Client: The target is the release factor glutamine methyltransferase N-terminal domain-containing protein from a Verrucomicrobiota bacterium.

Target sequence: MTMTVLEVLQATTAYFNKRNIENPRLNAEHLLAHVLDQRRIELYLEFERKLSETELAPLRDLVKRRGGSAAGNGRTRRVLEI

Starting nanobody, numbered sequentially along the chain: EVQLVESGGGLVRAGGSLRLSCAASLRSPDIIIGLWGWFRQDPGKEREFVAAILTDSGSTSYPDSVKGRFTISKDNARNAVYLQMNNLKPEDTAVYYCAVFTVSRRSLRLGPYWGQGTQVTVSS

Predicted structure:
Amino acid sequence: MTMTVLEVLQATTAYFNKRNIENPRLNAEHLLAHVLDQRRIELYLEFERKLSETELAPLRDLVKRRGGSAAGNGRTRRVLEI
Amino acid sequence: EVQLVESGGGLVRAGGSLRLSCAASLRSPDIIIGLWGWFRQDPGKEREFVAAILTDSGSTSYPDSVKGRFTISKDNARNAVYLQMNNLKPEDTAVYYCAVFTVSRRSLRLGPYWGQGTQVTVSS
Repeated sequence: MTMTVLEVLQATTAYFNKRNIENPRLNAEHLLAHVLDQRRIELYLEFERKLSETELAPLRDLVKRRGGSAAGNGRTRRVLEI
Repeated sequence: EVQLVESGGGLVRAGGSLRLSCAASLRSPDIIIGLWGWFRQDPGKEREFVAAILTDSGSTSYPDSVKGRFTISKDNARNAVYLQMNNLKPEDTAVYYCAVFTVSRRSLRLGPYWGQGTQVTVSS
């Protein structure tokens, strides 16, 4: 299903919150802005823009890695995917 | 629960200046304002983006139609945002709306939350 910018931010924030990532909303915004090659402020201006599968596929990978990388001593940990 | 109150609108001659203000009342300490925006609307038209500012970095954005004439600024301590409008033109006549997009550690809601608007009229 096609998701809007707002829906993607909300879903990603929920995932990061569940994974105890610090500042889950800010992290979600940084990743999506990176994927879209936009500044964070531009996301807020285009909340209703629908994202293509080409855009969503790389985001999903980055979200999974970020959700696993917040482990304690600064090392990347895939085990945090729970 | 964000309530927004705009002020500062009015009638001004072309070439003049106005400063709009918007104050937010937050119902919970968990609610943090992430972005302030100003939008405007002519009767019968869609709302037009005018200015935005991120609260954490101070990064701003403006459309070409107002760039160089309008300046958005914020006062985090007062939960307020301002729009300084210089060199006003008749085409700037509109109802101006403050908008807020929120962030929270536990909330998934972004907004926008809208004020009721303040009229700006620029006469020749």

Consultant: All structures and changes in binding here are computed predictions, and none is confirmed by measurement.

Client: True or false: compared with the starting design, V103W in the nanobody's CDR3 changes predicted binding very little.

Consultant: False; predicted binding improves. Valine packs against target R25, and tryptophan keeps that partner. Its broad ring probably covers more of the arginine's long side chain and flat charged tip. The V103W design becomes the incumbent, the best so far, on which the next mutation is made.

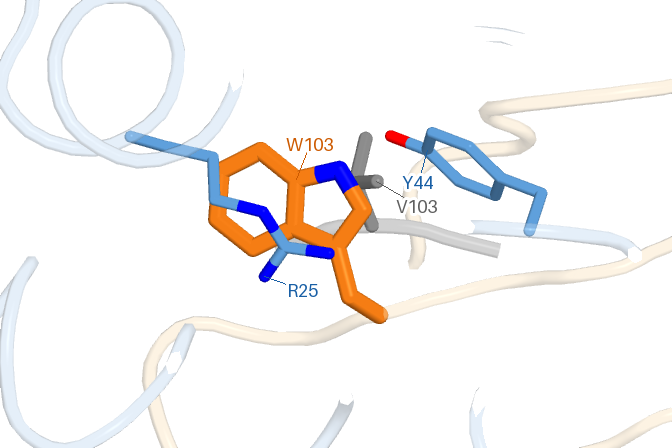
V103W near target R25 and Y44, with the old binder laid onto the new pose, the old side chain gray, the new one orange and target residues blue. These views use one predicted model apiece and draw its polar contacts as dashes; only those that persist from model to model count as bonds in the text.

Client: Where does the CDR3 variant F101I land relative to the incumbent?

Consultant: Below it, in the predictions. F101 rests against two aromatic target residues, Y44 and F47. Isoleucine is also hydrophobic but has a different shape, and the variant cannot be placed reliably on the target, so the cause is uncertain. F101 stays.

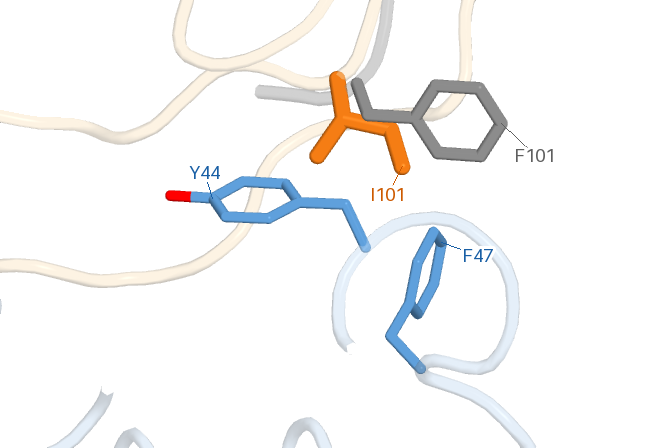
F101I laid onto the earlier design's pose, beside target Y44 and F47.

Client: Describe the change in predicted affinity resulting from D56K in CDR2.

Consultant: Predicted affinity falls. D56 forms a salt bridge with target R40. Lysine reverses the charge, presumably turning attraction into repulsion, though no trustworthy pose emerges to show it. The aspartate is kept.

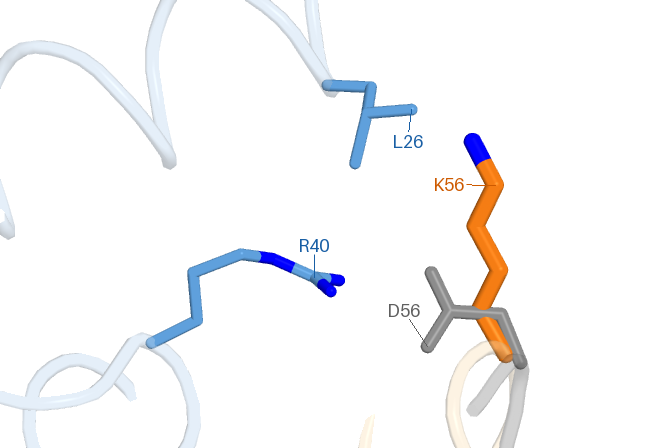
D56K laid onto the earlier design's pose, with target L26 and R40.

Client: True or false: compared with the incumbent, F101V in CDR3 changes predicted binding very little.

Consultant: True. Valine touches target Y44 and F47 just as phenylalanine does, so a ring seems dispensable in this pose. The contacts don't explain why valine is tolerated when the similar isoleucine is not. With no clear gain, the incumbent keeps F101.

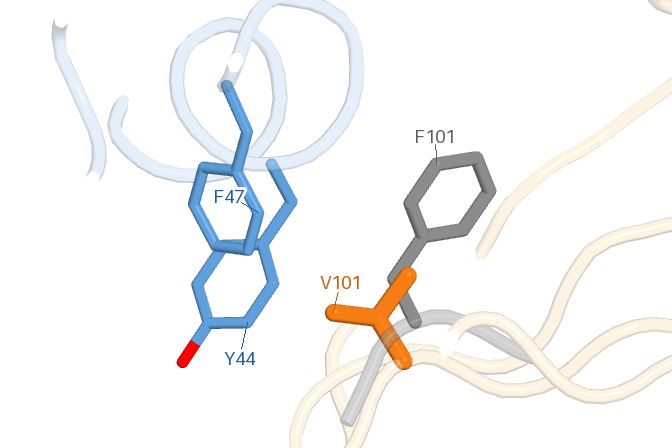
F101V beside target Y44 and F47.

Client: Where does L54I, in CDR2, land relative to the incumbent?

Consultant: It is predicted to land below. L54 lies against target R40, I41 and Y44. Isoleucine is the same size but branches closer to the backbone, which may fit that spot poorly. The variant's pose is too uncertain to check this, and leucine remains.

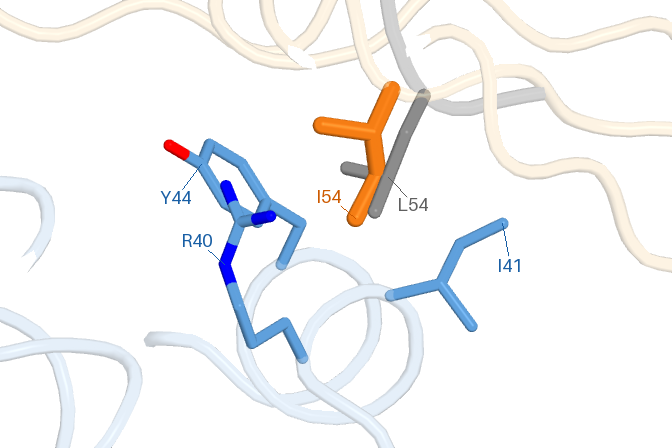
L54I with target R40, I41 and Y44.

Client: What happens to predicted affinity with G34I in CDR1?

Consultant: It rises sharply. Glycine, having no side chain, only grazes target Y44, whereas isoleucine packs against both Y44 and R25, plausibly filling an empty space.

The pose also shifts. Binder S59 gains a hydrogen bond to target R39, F101 reaches target L6, and W103 reaches target T13. Meanwhile binder L54 loses target Y44, and S61 loses target I41. The benefit may therefore come partly from the new seating. I34 joins W103 in the incumbent.

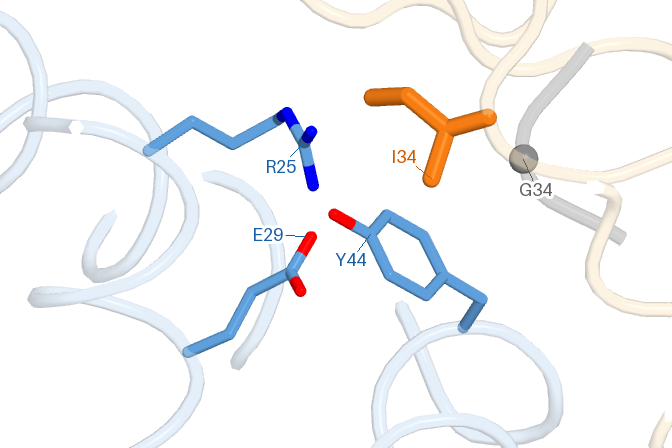
G34I among target R25, E29 and Y44.

Client: True or false: F101S in CDR3 leaves predicted binding close to the incumbent's.

Consultant: False; predicted binding deteriorates badly. F101 now sits against target L6, Y44 and F47. Serine gives up that packing and instead hydrogen-bonds to the backbone of target L45, with the nanobody in a different pose. One polar bond appears to be poor compensation for the hydrophobic contact, so F101 is retained.

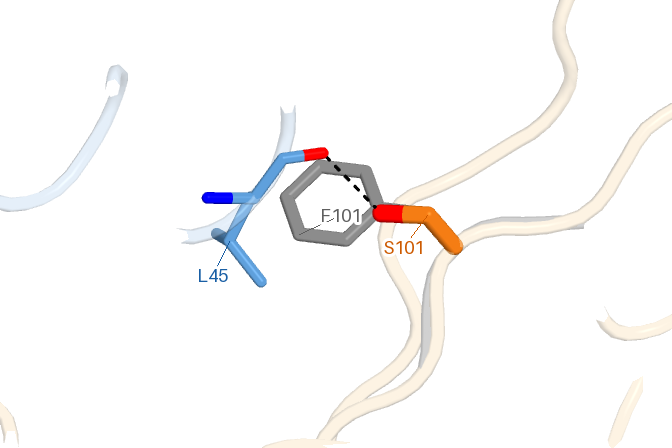
F101S near target L45, with the old binder laid onto the new pose.

Client: Where does the CDR1 variant I34L rank against the incumbent?

Consultant: Lower, by prediction. Isoleucine touches target R25 and Y44, but leucine holds only R25. A backbone hydrogen bond between binder L110 and target Q10 also disappears. Since the two side chains are equal in size, isoleucine's branching probably lets it span both partners. I34 stays.

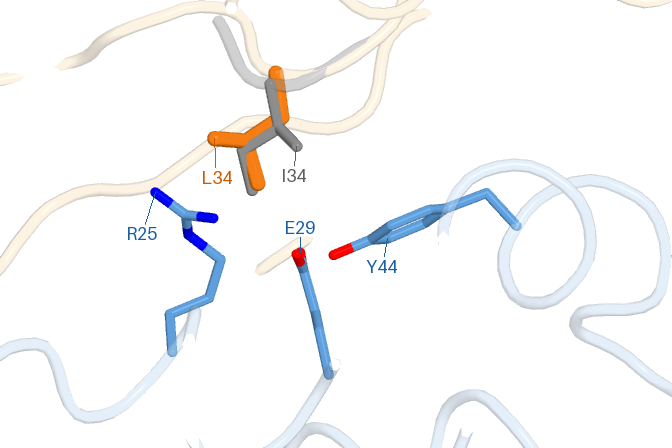
I34L among target R25, E29 and Y44.

Client: Describe the change in predicted affinity resulting from W103D in CDR3.

Consultant: Predicted affinity falls steeply. In the incumbent, the tryptophan spreads across target T13, P24 and R25. Aspartate might seem a natural partner for arginine, yet the variant finds no dependable pose. I infer that this site rewards broad packing more than an opposite charge. W103 is kept.

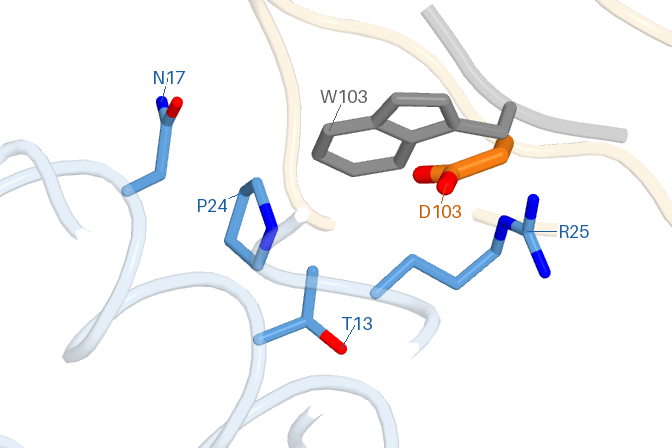
W103D laid onto the earlier design's pose, near target T13, N17, P24 and R25.

Client: True or false: compared with the incumbent, W103M at that same position changes predicted binding very little.

Consultant: False; predicted binding is far weaker. Methionine keeps target R25 but loses T13 and P24. New contacts from binder S61 to target I41 and from binder L108 to target T13 do not make up the difference. A flexible hydrophobic chain apparently cannot replace the wide, rigid ring, and the incumbent stands.

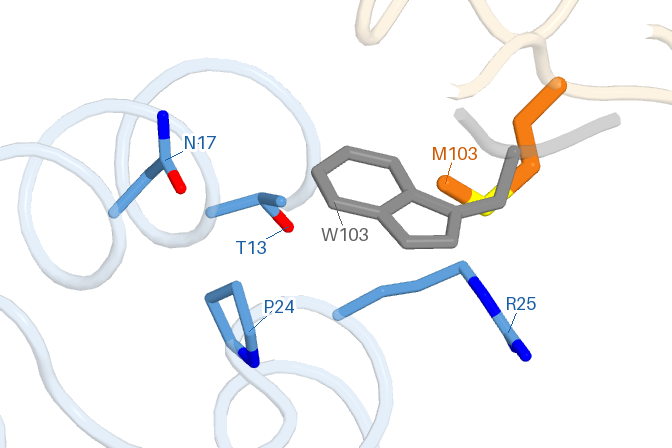
W103M near target T13, N17, P24 and R25.

Client: Where does P112L, in CDR3, land relative to the incumbent?

Consultant: On par, as modelled. Proline and leucine both pack against target F47, suggesting that either nonpolar side chain will serve. Elsewhere, binder T60 gains a backbone hydrogen bond to target R39. Binder L108 gains one to target Q10 and trades its contact with target A14 for N17. These changes bring no clear advantage, so P112 stays.

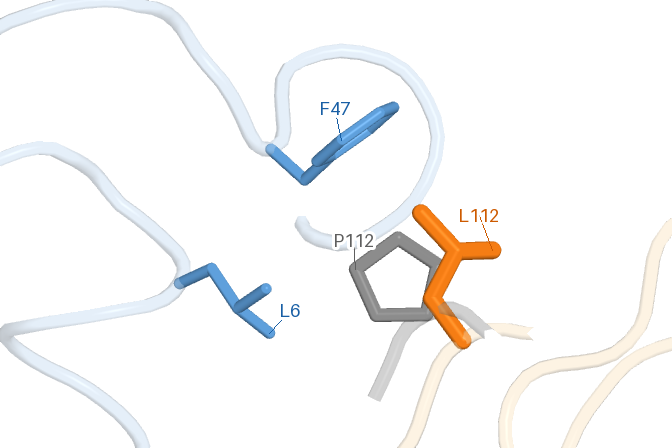
P112L beside target L6 and F47.

Client: How does predicted affinity respond to P112E?

Consultant: It drops a long way. Glutamate loses proline's contact with target F47 and finds no lasting partner. The pose shifts, separating binder F101 from target L6, binder L108 from target A14, and binder L110 from target R25. A charge is probably unwelcome against the aromatic ring, and the disturbance seems to spread along CDR3. Proline is retained.

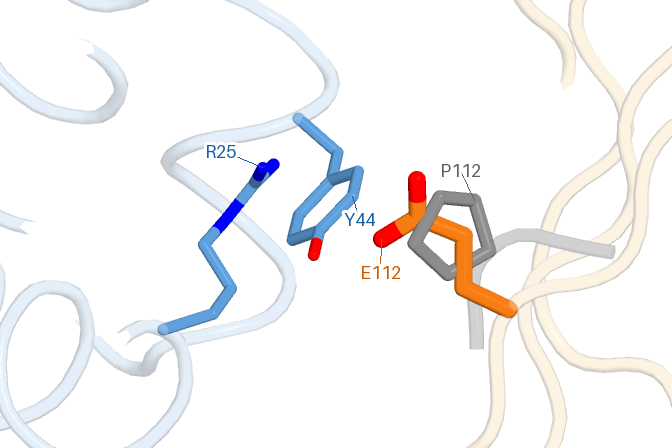
P112E with target R25 and Y44, the old binder laid onto the new pose.

Client: True or false: F101V, made now on the incumbent carrying I34, changes predicted binding very little.

Consultant: False; predicted binding deteriorates. Valine still touches target Y44 and F47 but misses L6. Binder L108 again swaps target A14 for N17 and gains a backbone hydrogen bond to target Q10, while binder L110 stops packing on Q10.

This mutation was neutral before G34I, when F101 did not reach L6 either. The shifted pose seems to give the ring an extra job that valine is too short to do, so a tolerated mutation need not stay tolerated as a design changes. F101 remains.

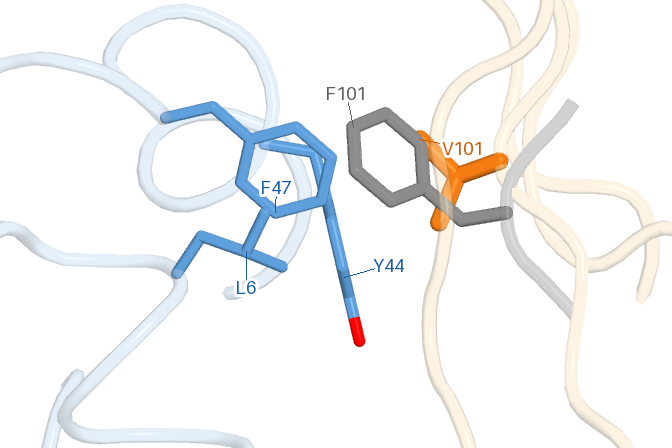
F101V beside target L6, Y44 and F47.

Client: Where does the CDR2 variant D56N fall relative to the incumbent?

Consultant: Far below it, the predictions say. Asparagine is close to aspartate in size and shape but uncharged. The salt bridge to target R40 vanishes, and no stable contact replaces it. Together with D56K, this points to the negative charge as what matters. D56 stays.

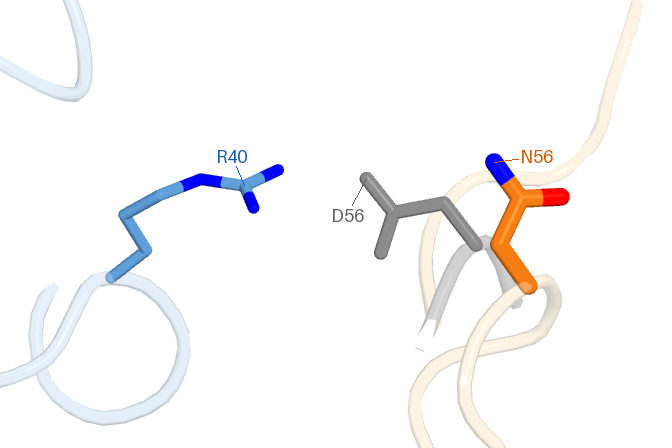
D56N near target R40.

Client: Describe the change in predicted affinity resulting from W103T in CDR3.

Consultant: Predicted affinity falls heavily. Where tryptophan covers target T13, P24 and R25, threonine only brushes R25. The backbone hydrogen bond from binder L110 to target Q10 is lost too. Like valine, aspartate and methionine, threonine probably offers too little surface here. The incumbent keeps W103.

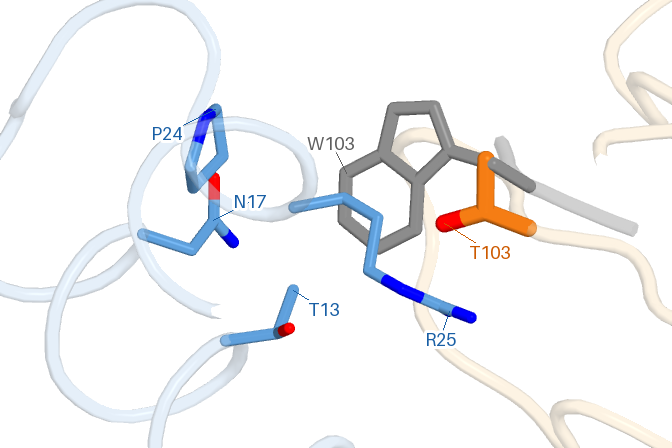
W103T near target T13, N17, P24 and R25.

Client: True or false: compared with the incumbent, P112D in CDR3 changes predicted binding very little.

Consultant: False; predicted binding deteriorates greatly. An acid again replaces the proline that rests on target F47, and this time no credible pose results. Because leucine is tolerated, losing proline's rigidity is unlikely to be the whole cause. The charge is the likelier problem, and P112 is kept.

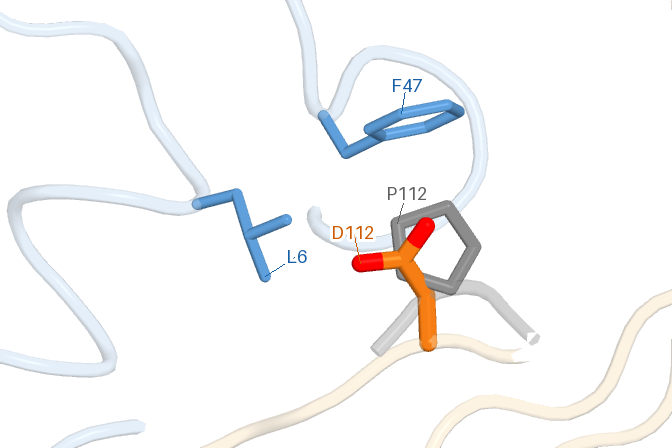
P112D laid onto the earlier design's pose, beside target L6 and F47.

Client: Where does L35F, in CDR1, land relative to the incumbent?

Consultant: Above it, in the predictions. Leucine packs against target I41 and Y44. Phenylalanine keeps both and extends to target L45, so the larger ring probably covers this hydrophobic stretch of helix more fully. F35 is carried forward alongside I34 and W103.

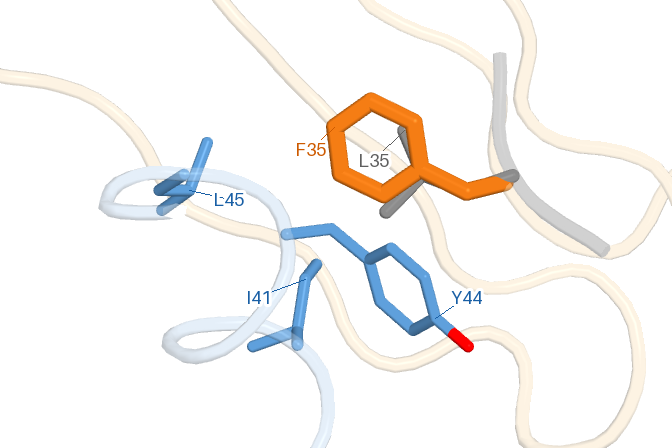
L35F against target I41, Y44 and L45.

Client: Describe the change in predicted affinity resulting from F35Y at that position.

Consultant: Predicted affinity falls sharply. Tyrosine touches the same target residues, I41, Y44 and L45, so the contacts alone don't explain the loss. Its added hydroxyl may crowd the site or be shut away from water without a hydrogen-bond partner. F35 stays.

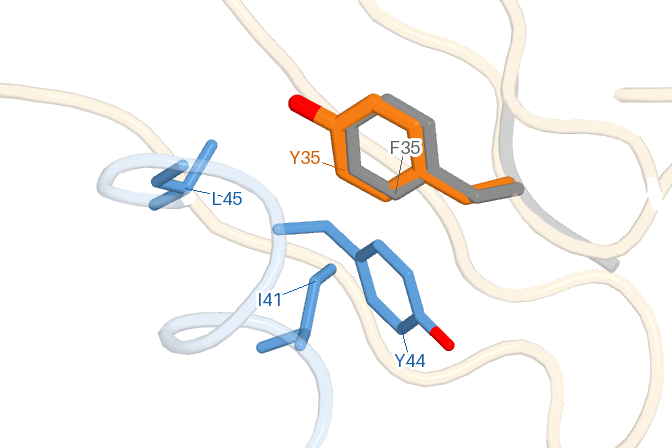
F35Y against target I41, Y44 and L45.

Client: Which design is best overall?

Consultant: The one combining G34I, L35F and V103W. It is predicted to bind far better than the starting nanobody, and its interface is modelled with confidence.

Its sequence is: EVQLVESGGGLVRAGGSLRLSCAASLRSPDIIIIFWGWFRQDPGKEREFVAAILTDSGSTSYPDSVKGRFTISKDNARNAVYLQMNNLKPEDTAVYYCAVFTWSRRSLRLGPYWGQGTQVTVSS

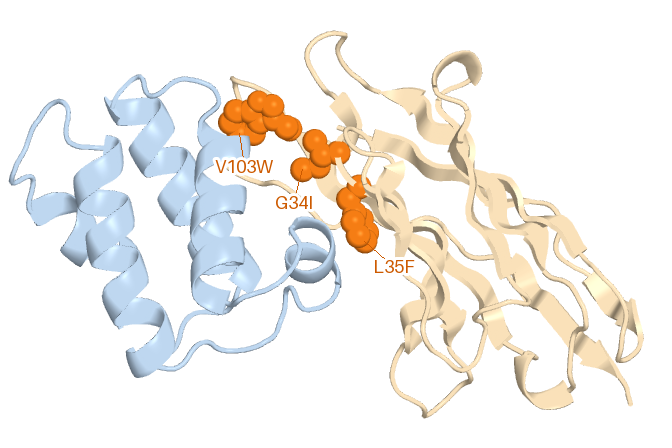
The whole final complex, with the target pale blue, the binder pale orange and the side chains that differ from the start as orange spheres.

Client: What does this target want from a binder?

Consultant: The predictions favor well-fitted nonpolar side chains over target I41, Y44, L45 and F47. On the binder, that means isoleucine at 34 to span target R25 and Y44, phenylalanine at 35 to reach target L45, and phenylalanine at 101 to link target L6 with Y44 and F47. Position 54 prefers leucine to isoleucine against target R40 and I41, while 112 accepts proline or leucine against target F47.

The two target arginines probed here call for different partners. R25, with T13 and P24, favors the broad ring of tryptophan at binder position 103. R40 favors the negative charge of aspartate at binder position 56.

Other contacts support the final model but are untested by mutation. Binder F49 and A52 pack on target L45 and I41 respectively, and binder S59 and T60 hydrogen-bond to target R39. Binder L108 touches target A14, and binder L110 lies against target L6, L9, Q10 and R25, with a backbone hydrogen bond to Q10.

On the binder, the predictions argue against smaller side chains at 101 or 103, acids at 103 or 112, and losing the negative charge at 56. They also warn against assuming that similar residues are interchangeable: leucine at 34, isoleucine at 54 and tyrosine at 35 all lower predicted affinity.